# Stepwise mutation of a minibinder against an HPt domain-containing protein

The target is an HPt domain-containing protein from a Flavobacteriales bacterium: MPQRHTDLSTLDRLFKGNRAQVVQWVQLYLEEAPGLFQRVEACLAKGDTDGLRAAAHELRPQAHYLGSARMLELLGLIGNCAGRAGASACTVAVGELLELGRRITAELKADVLGG

The starting design is a 75-residue minibinder: SRRERREEARFLLDQIAIYARRVSGNPRLARAFRRLYERVARRGEDLDDDEIRDLQEELIDLIEAARRERRRAAR

Predicted structure:
């Protein structure tokens, strides 16, 4: 059974039912997020703790507006884990984040862009 | 609630800061994002839901301007 990974009610309330603005926001996310996820992955591979924390921080508002409590949770875990134990300690959480990011991208393309 | 408005203002500030950095090569756009950031930060917890909505609409307009500028520069 497909599970919904997003809850766009925050965007719906923000834009008062203006669907075009919700679509525009989602299109921006789809343009920008792959670079952020690639940076997360690259920082983990390099052991770049400061870079990993910065990339995770940049994803936080995206997760908020997408209504993904799980993404916010993972980003918090990554930020704390990297700060306390370094980037390599975040391998599992980053793996889960990247998989969730792929599922969200597919969900948005299907459900928001009609595609 | 005031807690919910504080969290929303924080996410708005984080979003604005991200775009200000992404347009740093265009001083006019960078200044526009920074002015929006300062307006949100000055009000902080005192922003109400209508003000947050208006500020988010302004942010969307600036993001669209930044996207148009990137397309022009790419030509």
């Amino acid at each position: 059974m497909p599970q919904r990974h997003t809850d766009l009610s925050t965007l719906d309330r923000l834009f008062k039912g203006n669907r075009a603005q919700v679509v525009q926001w989602v299109q921006l996310y789809l343009e920008e997020a792959p670079g952020l996820f690639q940076r997360v992955e690259a920082c983990l591979a390099k052991g770049d703790t400061d870079g990993l924390r910065a990339a995770a921080h940049e994803l936080r508002p995206q997760a908020h507006y997408l209504g993904s409590a799980r993404m916010l949770e993972l980003l918090g875990l990554i930020g704390n884990c990297a700060g306390r134990a370094g980037a390599s300690a975040c391998t599992v959480a980053v793996g889960e984040l990247l998989e969730l990011g792929r599922r969200i991208t597919a969900e948005l393309k299907a459900d928001v862009l009609g595609g | 609630s005031r807690r919910e408005r504080r969290e929303e203002a924080r996410f708005l500030l984080d979003q604005i800061a991200i775009y200000a950095r992404r347009v740093s090569g265009n001083p006019r756009l960078a200044r526009a994002f920074r002015r929006l950031y300062e307006r949100v930060a000055r009000r902080g917890e005192d922003l109400d839901d209508d003000e947050i909505r208006d500020l988010q609409e302004e942010l969307i307009d600036l993001i669209e301007a930044a996207r148009r500028e990137r397309r022009r520069a790419a030509r």

The site is largely helical. The target presents nonpolar side chains, including Leu14, Phe15, Leu28, Pro61 and Tyr65, alongside the basic Lys16 and the acidic Glu31, Glu32 and Glu58. In the starting design, binder helix 1 lies mainly against the target segment from Glu58 to Tyr65, while helix 3 runs from target Leu14 to Glu31.

All structures and outcomes here are computed, with effects on binding predicted from scores of modelled interfaces rather than measured. Each step mutates the parent sequence, the best binder so far, and is compared with it.

## 1. R67H

R67H scores above the starting design and becomes the parent sequence. On binder helix 3, Arg67 rests against target Leu28 and forms a salt bridge with Glu31, whereas His67 lies against target Glu31 and Glu32. Binder Gln56 also gains contact with target Phe15, and binder Ile60 with target Leu28. Improved packing along the helix may therefore outweigh the lost charge pair.

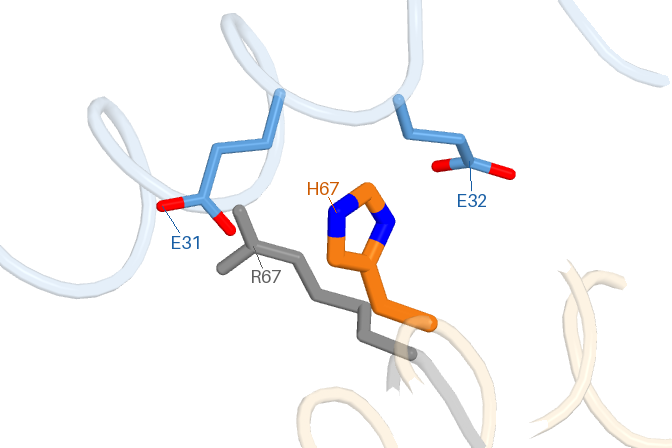
R67H near target Glu31 and Glu32, with the old binder laid onto the new pose, the old side chain gray, the new one orange and target residues blue. These views use one predicted model apiece and draw its polar contacts as dashes; only those that persist from model to model count as bonds in the text.

## 2. E8D and L12M

Together, E8D and L12M are expected to hurt binding and are not kept. On binder helix 1, the shorter Asp8 pairs with target Arg13, where Glu8 pairs with Lys16. Met12 makes a backbone hydrogen bond to target Tyr65, whereas Leu12 has no stable partner. Binder Asp14 loses contact with target Pro61, and binder Gln15 its hydrogen bond to target Gln62, which may account for the decline.

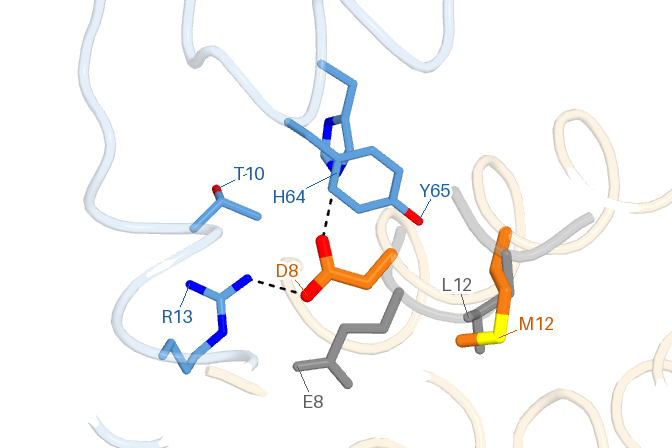
E8D and L12M near target Thr10, Arg13, His64 and Tyr65, with the old binder laid onto the new pose.

## 3. F11V and D49Q

The variant with F11V and D49Q scores far below the parent sequence and is discarded. In the parent, binder Phe11 sits among target Leu11, Leu14, Phe15, Trp25 and Tyr65, and binder Asp49 forms a salt bridge with target Lys16. The variant cannot be placed reliably on the target. Reduced nonpolar bulk, the missing charge or both could be responsible.

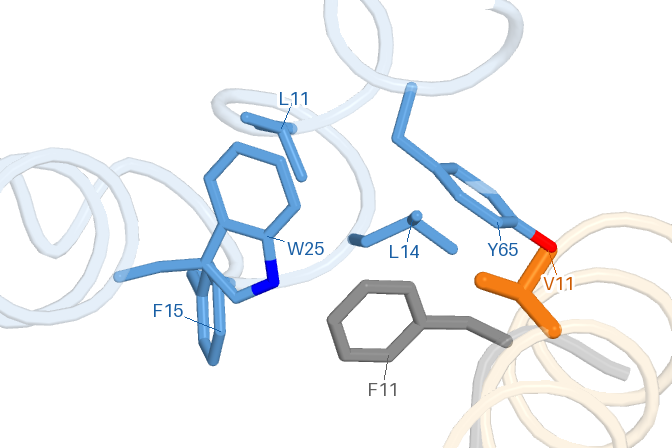
F11V laid onto the earlier pose, with target Leu11, Leu14, Phe15, Trp25 and Tyr65.

## 4. E64Q and H67R

E64Q with H67R is inferior by the score, so the parent sequence stands. Binder Gln64 settles against target Gln24, which Glu64 only grazes, and binder Arg67 recovers its salt bridge to target Glu31. The pose shifts, with binder Glu8 leaving target Lys16 for His64 and Tyr65. The result agrees with the preference for histidine in step 1, although Gln64 may contribute.

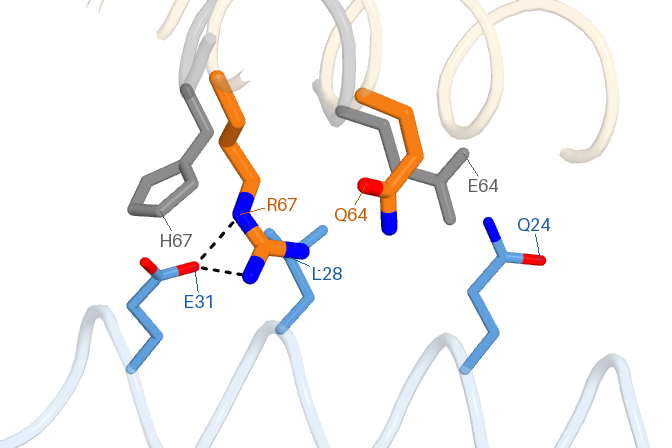
H67R and E64Q near target Gln24, Leu28 and Glu31, with the old binder laid onto the new pose.

## 5. E7G

E7G is predicted to be deleterious and is dropped. Binder Glu7 forms a salt bridge with target Arg13, while glycine merely brushes target Leu14. The cost plausibly reflects both the lost charge pair and glycine's tendency to destabilize helices.

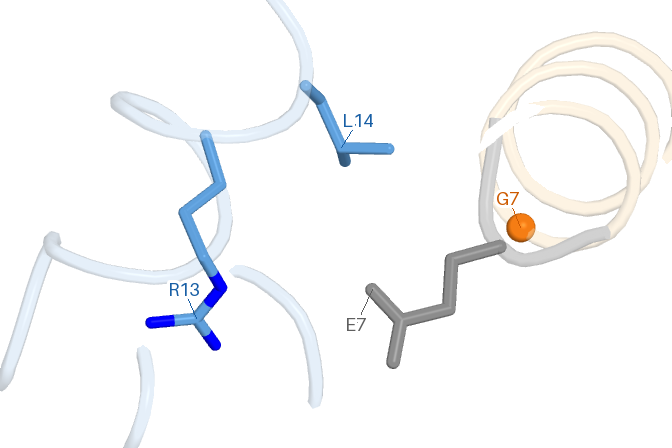
E7G with target Arg13 and Leu14.

## 6. F11A

F11A scores far below the parent sequence, which is retained. No dependable model of the complex emerges. Alanine's methyl group probably cannot replace the ring of binder Phe11 in the nonpolar cluster around target Phe15 and Trp25, suggesting that the ring anchors this pose.

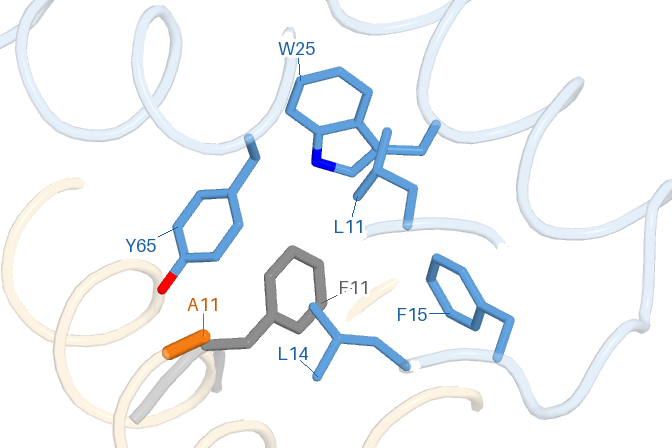
F11A laid onto the earlier pose, with target Leu11, Leu14, Phe15, Trp25 and Tyr65.

## 7. R21Q and Q56E

R21Q and Q56E are jointly expected to hurt binding severely and are rejected. In the parent, binder Arg21 has no persistent target contact, and binder Gln56 lies against target Phe15. The variant's placement is uncertain. A carboxylate beside a nonpolar ring could be costly to desolvate, but an indirect effect of losing Arg21 cannot be excluded.

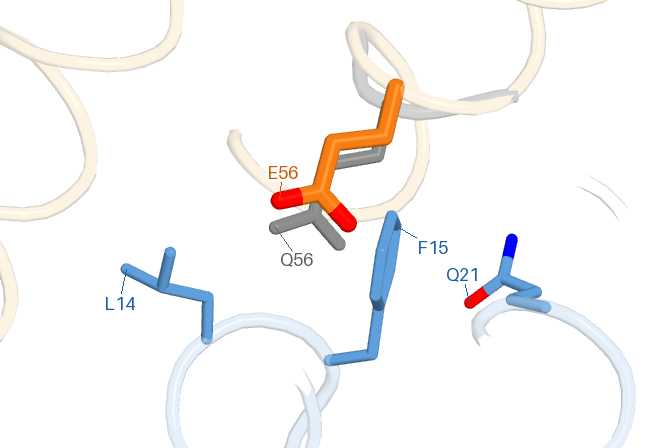
Q56E laid onto the earlier pose, with target Leu14, Phe15 and Gln21.

## 8. F11V

F11V alone is far inferior by the score and is not carried forward. As in step 3, the binder finds no well-defined position, so valine suffices for a large loss without D49Q. Although nonpolar, it is apparently too short to span the target cluster that binder Phe11 occupies in this parent.

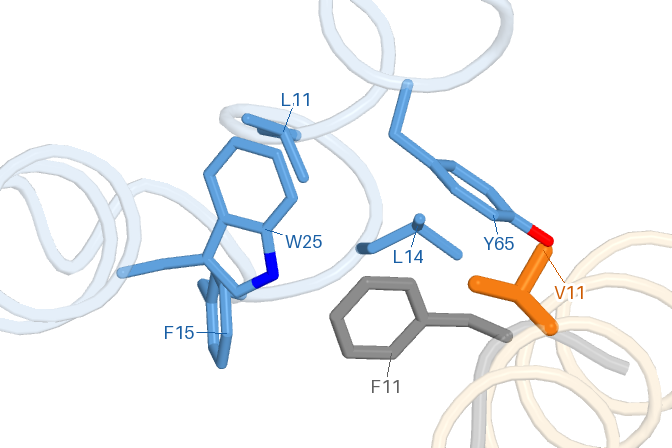
F11V laid onto the earlier pose, with target Leu11, Leu14, Phe15, Trp25 and Tyr65.

## 9. Q15H

Q15H is predicted to be strongly deleterious, leaving the parent sequence unchanged. Binder Gln15, on helix 1, hydrogen bonds to target Trp25 and Gln62. A rigid imidazole may be unable to reproduce the geometry of that flexible amide, though the variant gives no trustworthy pose in which to check.

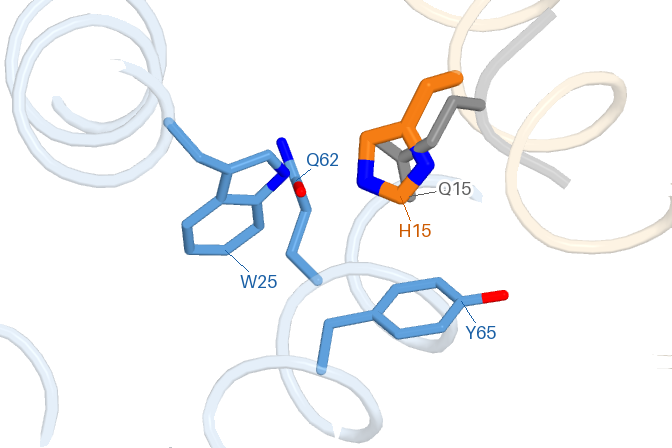
Q15H with target Trp25, Gln62 and Tyr65.

## 10. E4R and Q56A

The variant with E4R and Q56A scores far above the parent sequence and replaces it. Binder Glu4 has no stable partner, whereas Arg4 lies against target Arg13 despite their like charges. Binder Ala56 contacts target Leu14 as well as the Phe15 that Gln56 touches. A small nonpolar side chain may fit this patch better, but neither mutation is tested alone.

The pose also shifts: binder Glu8 exchanges its salt bridge to target Lys16 for hydrogen bonds to His64 and Tyr65, and binder Phe11 leaves target Leu11. These same changes accompany a decline in step 4, so they cannot by themselves explain the gain.

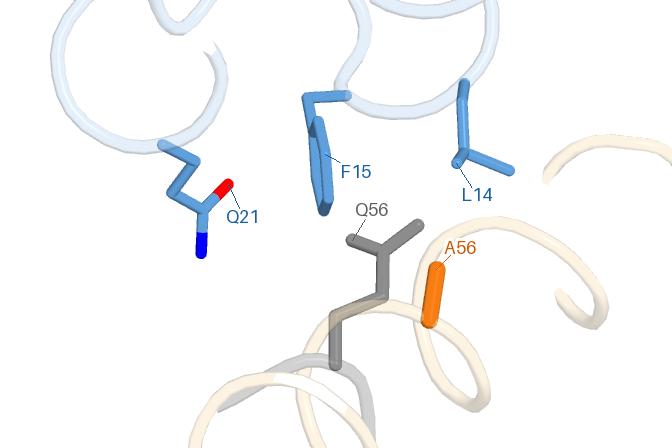
Q56A with target Leu14, Phe15 and Gln21.

## 11. R22V

R22V is expected to hurt binding greatly and is set aside. Binder Arg22 reaches from helix 1 to form salt bridges with target Glu32 and Glu58. Valine has neither the length nor the charge to serve this acidic patch, which likely explains why the variant cannot be positioned with confidence.

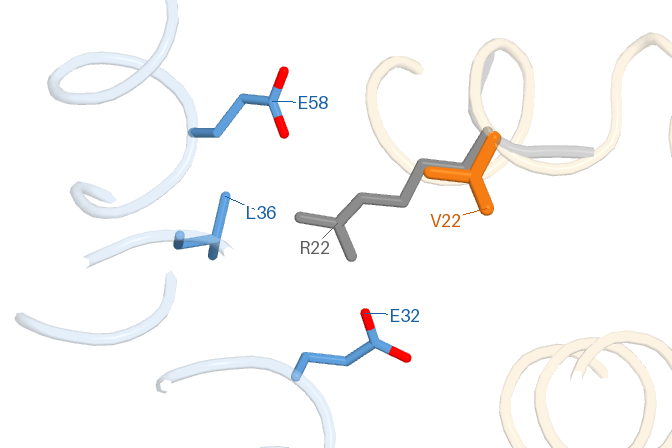
R22V laid onto the earlier pose, with target Glu32, Leu36 and Glu58.

## 12. R71H

With R71H, the design scores far below the parent sequence, so Arg71 stays. Its salt bridge from binder helix 3 to target Glu31 gives way to a hydrogen bond from the mostly neutral histidine. Positive charge thus appears to matter here, although the same substitution is favored at binder position 67.

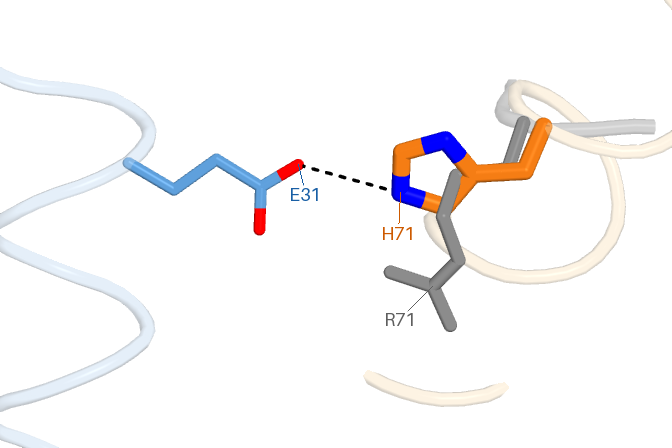
R71H with target Glu31.

## 13. R22L and R53Q

R22L combined with R53Q is far inferior by the score and is discarded. No reliable complex is obtained. Leucine cannot keep the salt bridges of binder Arg22 to target Glu32 and Glu58, a loss that step 11 suggests could suffice. Binder Arg53 lies against target Leu14, Phe15 and the like-charged Lys16, and the separate effect of glutamine there is unknown.

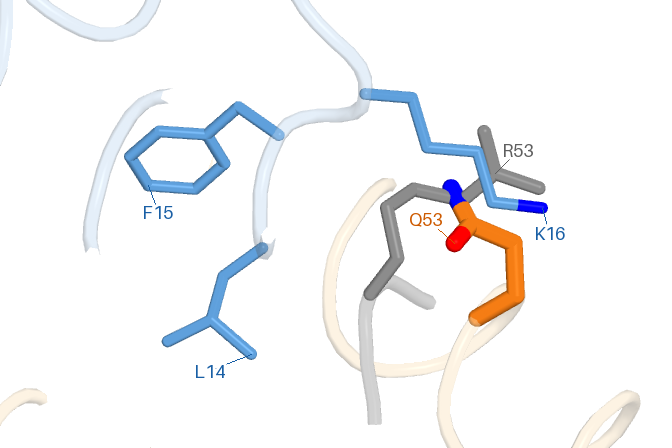
R53Q with target Leu14, Phe15 and Lys16.

## 14. E8L and D49W

The pairing of E8L and D49W is predicted to be strongly deleterious and is not adopted. In the parent, binder Glu8 hydrogen bonds to target His64 and Tyr65, while binder Asp49 only skims target Lys16. Leucine's side chain cannot make those bonds, and tryptophan adds considerable bulk. With the variant's pose unresolved, the cause remains open.

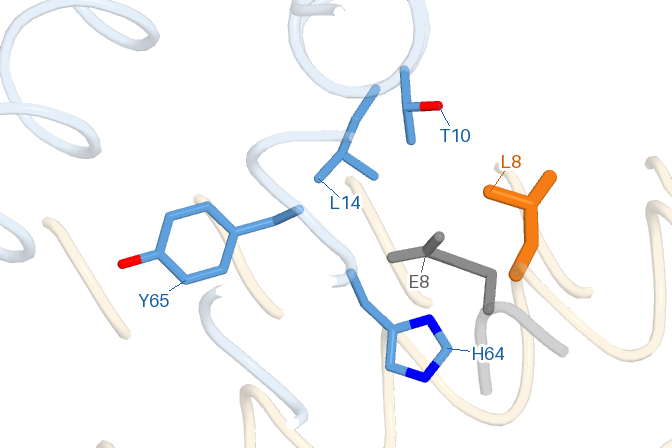
E8L with target Thr10, Leu14, His64 and Tyr65.

## 15. F11V and R53N

F11V combined with R53N is far superior by the score and becomes the parent sequence. Binder Asn53 hydrogen bonds to the backbone of target Leu14 and touches Lys16 without arginine's positive charge, plausibly relieving repulsion. Elsewhere, binder Ile63 gains contact with target Trp25, while binder Glu8 loses target Leu14 and Tyr65.

The surroundings of position 11 have changed since step 8. Binder Phe11 enters this step against target Arg60, Pro61, His64, Tyr65 and Leu72, and Val11 retains Pro61, His64 and Tyr65. This surface may tolerate a smaller side chain than the earlier cluster does. Whether valine contributes to the gain or is compensated by Asn53 is unresolved.

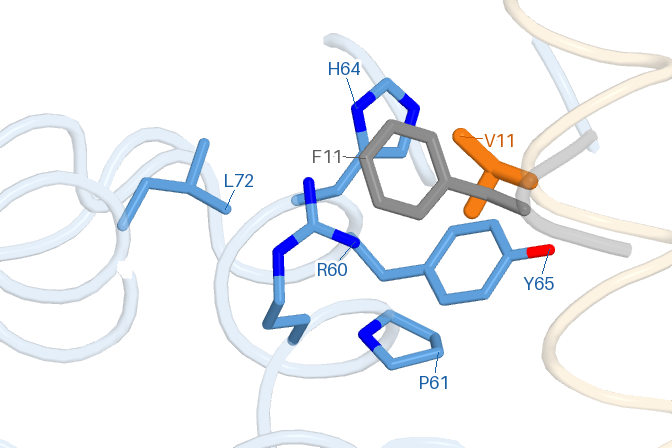
F11V with target Arg60, Pro61, His64, Tyr65 and Leu72.

## 16. L59V and E64M

L59V and E64M together score far below the parent sequence and are rejected. Binder Leu59 rests on target Trp25, with which the shorter Val59 keeps no lasting contact. Binder Glu64 hydrogen bonds to target Gln24 and lies against Leu28, whereas Met64 only grazes Leu28. Binder Ala56 and Ile60 also lose target Phe15 and Leu28, respectively. Helix 3 seems to loosen, and a new hydrogen bond from binder Tyr19 to target Glu32 does not make up the loss.

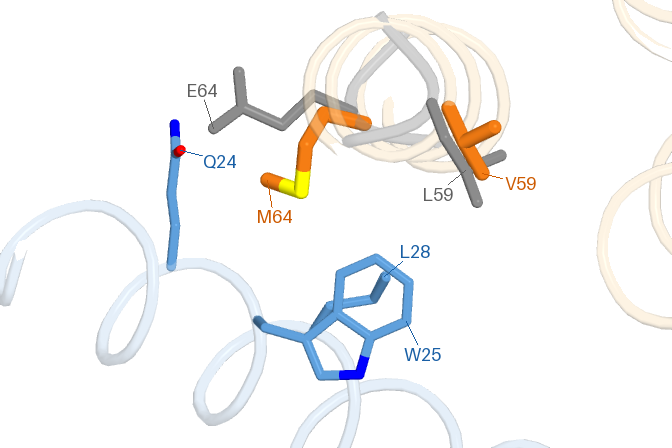
E64M and L59V with target Gln24, Trp25 and Leu28.

## The resulting design

The best design comes from step 15 and carries E4R, F11V, R53N, Q56A and R67H. It scores far above the starting design, and its interface is predicted with confidence.

Its sequence is: SRRRRREEARVLLDQIAIYARRVSGNPRLARAFRRLYERVARRGEDLDDDEINDLAEELIDLIEAAHRERRRAAR

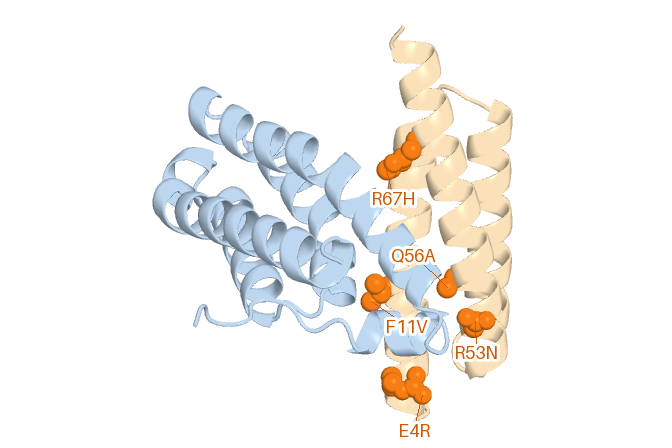
The whole final complex, with the target pale blue, the binder pale orange and side chains that differ from the start as orange spheres.

## What the target asks of a binder

The predictions favor a nonpolar face on binder helix 3, where a small Ala56 and the larger Leu59, Ile60 and Ile63 cover target Leu14, Phe15, Trp25 and Leu28. Hydrogen bonds border this face: binder Asn53 to the target Leu14 backbone, binder Glu64 to target Gln24, and binder His67 to target Glu31. The support for Ala56 and Asn53 comes only from paired mutations.

At the target's acidic residues, the models favor long, positive side chains, with binder Arg22 meeting target Glu32 and Glu58, and binder Arg71 meeting target Glu31. On helix 1, binder Val11, Gln15 and Ile18 gather around target Pro61, and binder Glu8 hydrogen bonds to target His64. The size needed at position 11 appears to depend on context: phenylalanine is preferred when it faces target Phe15 and Trp25, while valine serves beside Pro61 in the final design.

The predictions argue against replacing binder Arg22 or Arg71 with neutral residues, against shortening Leu59 while making position 64 nonpolar, and against combining Leu8 with Trp49. In the earlier pose, they also disfavor glycine at binder position 7, histidine at 15, and glutamate at 56 together with R21Q.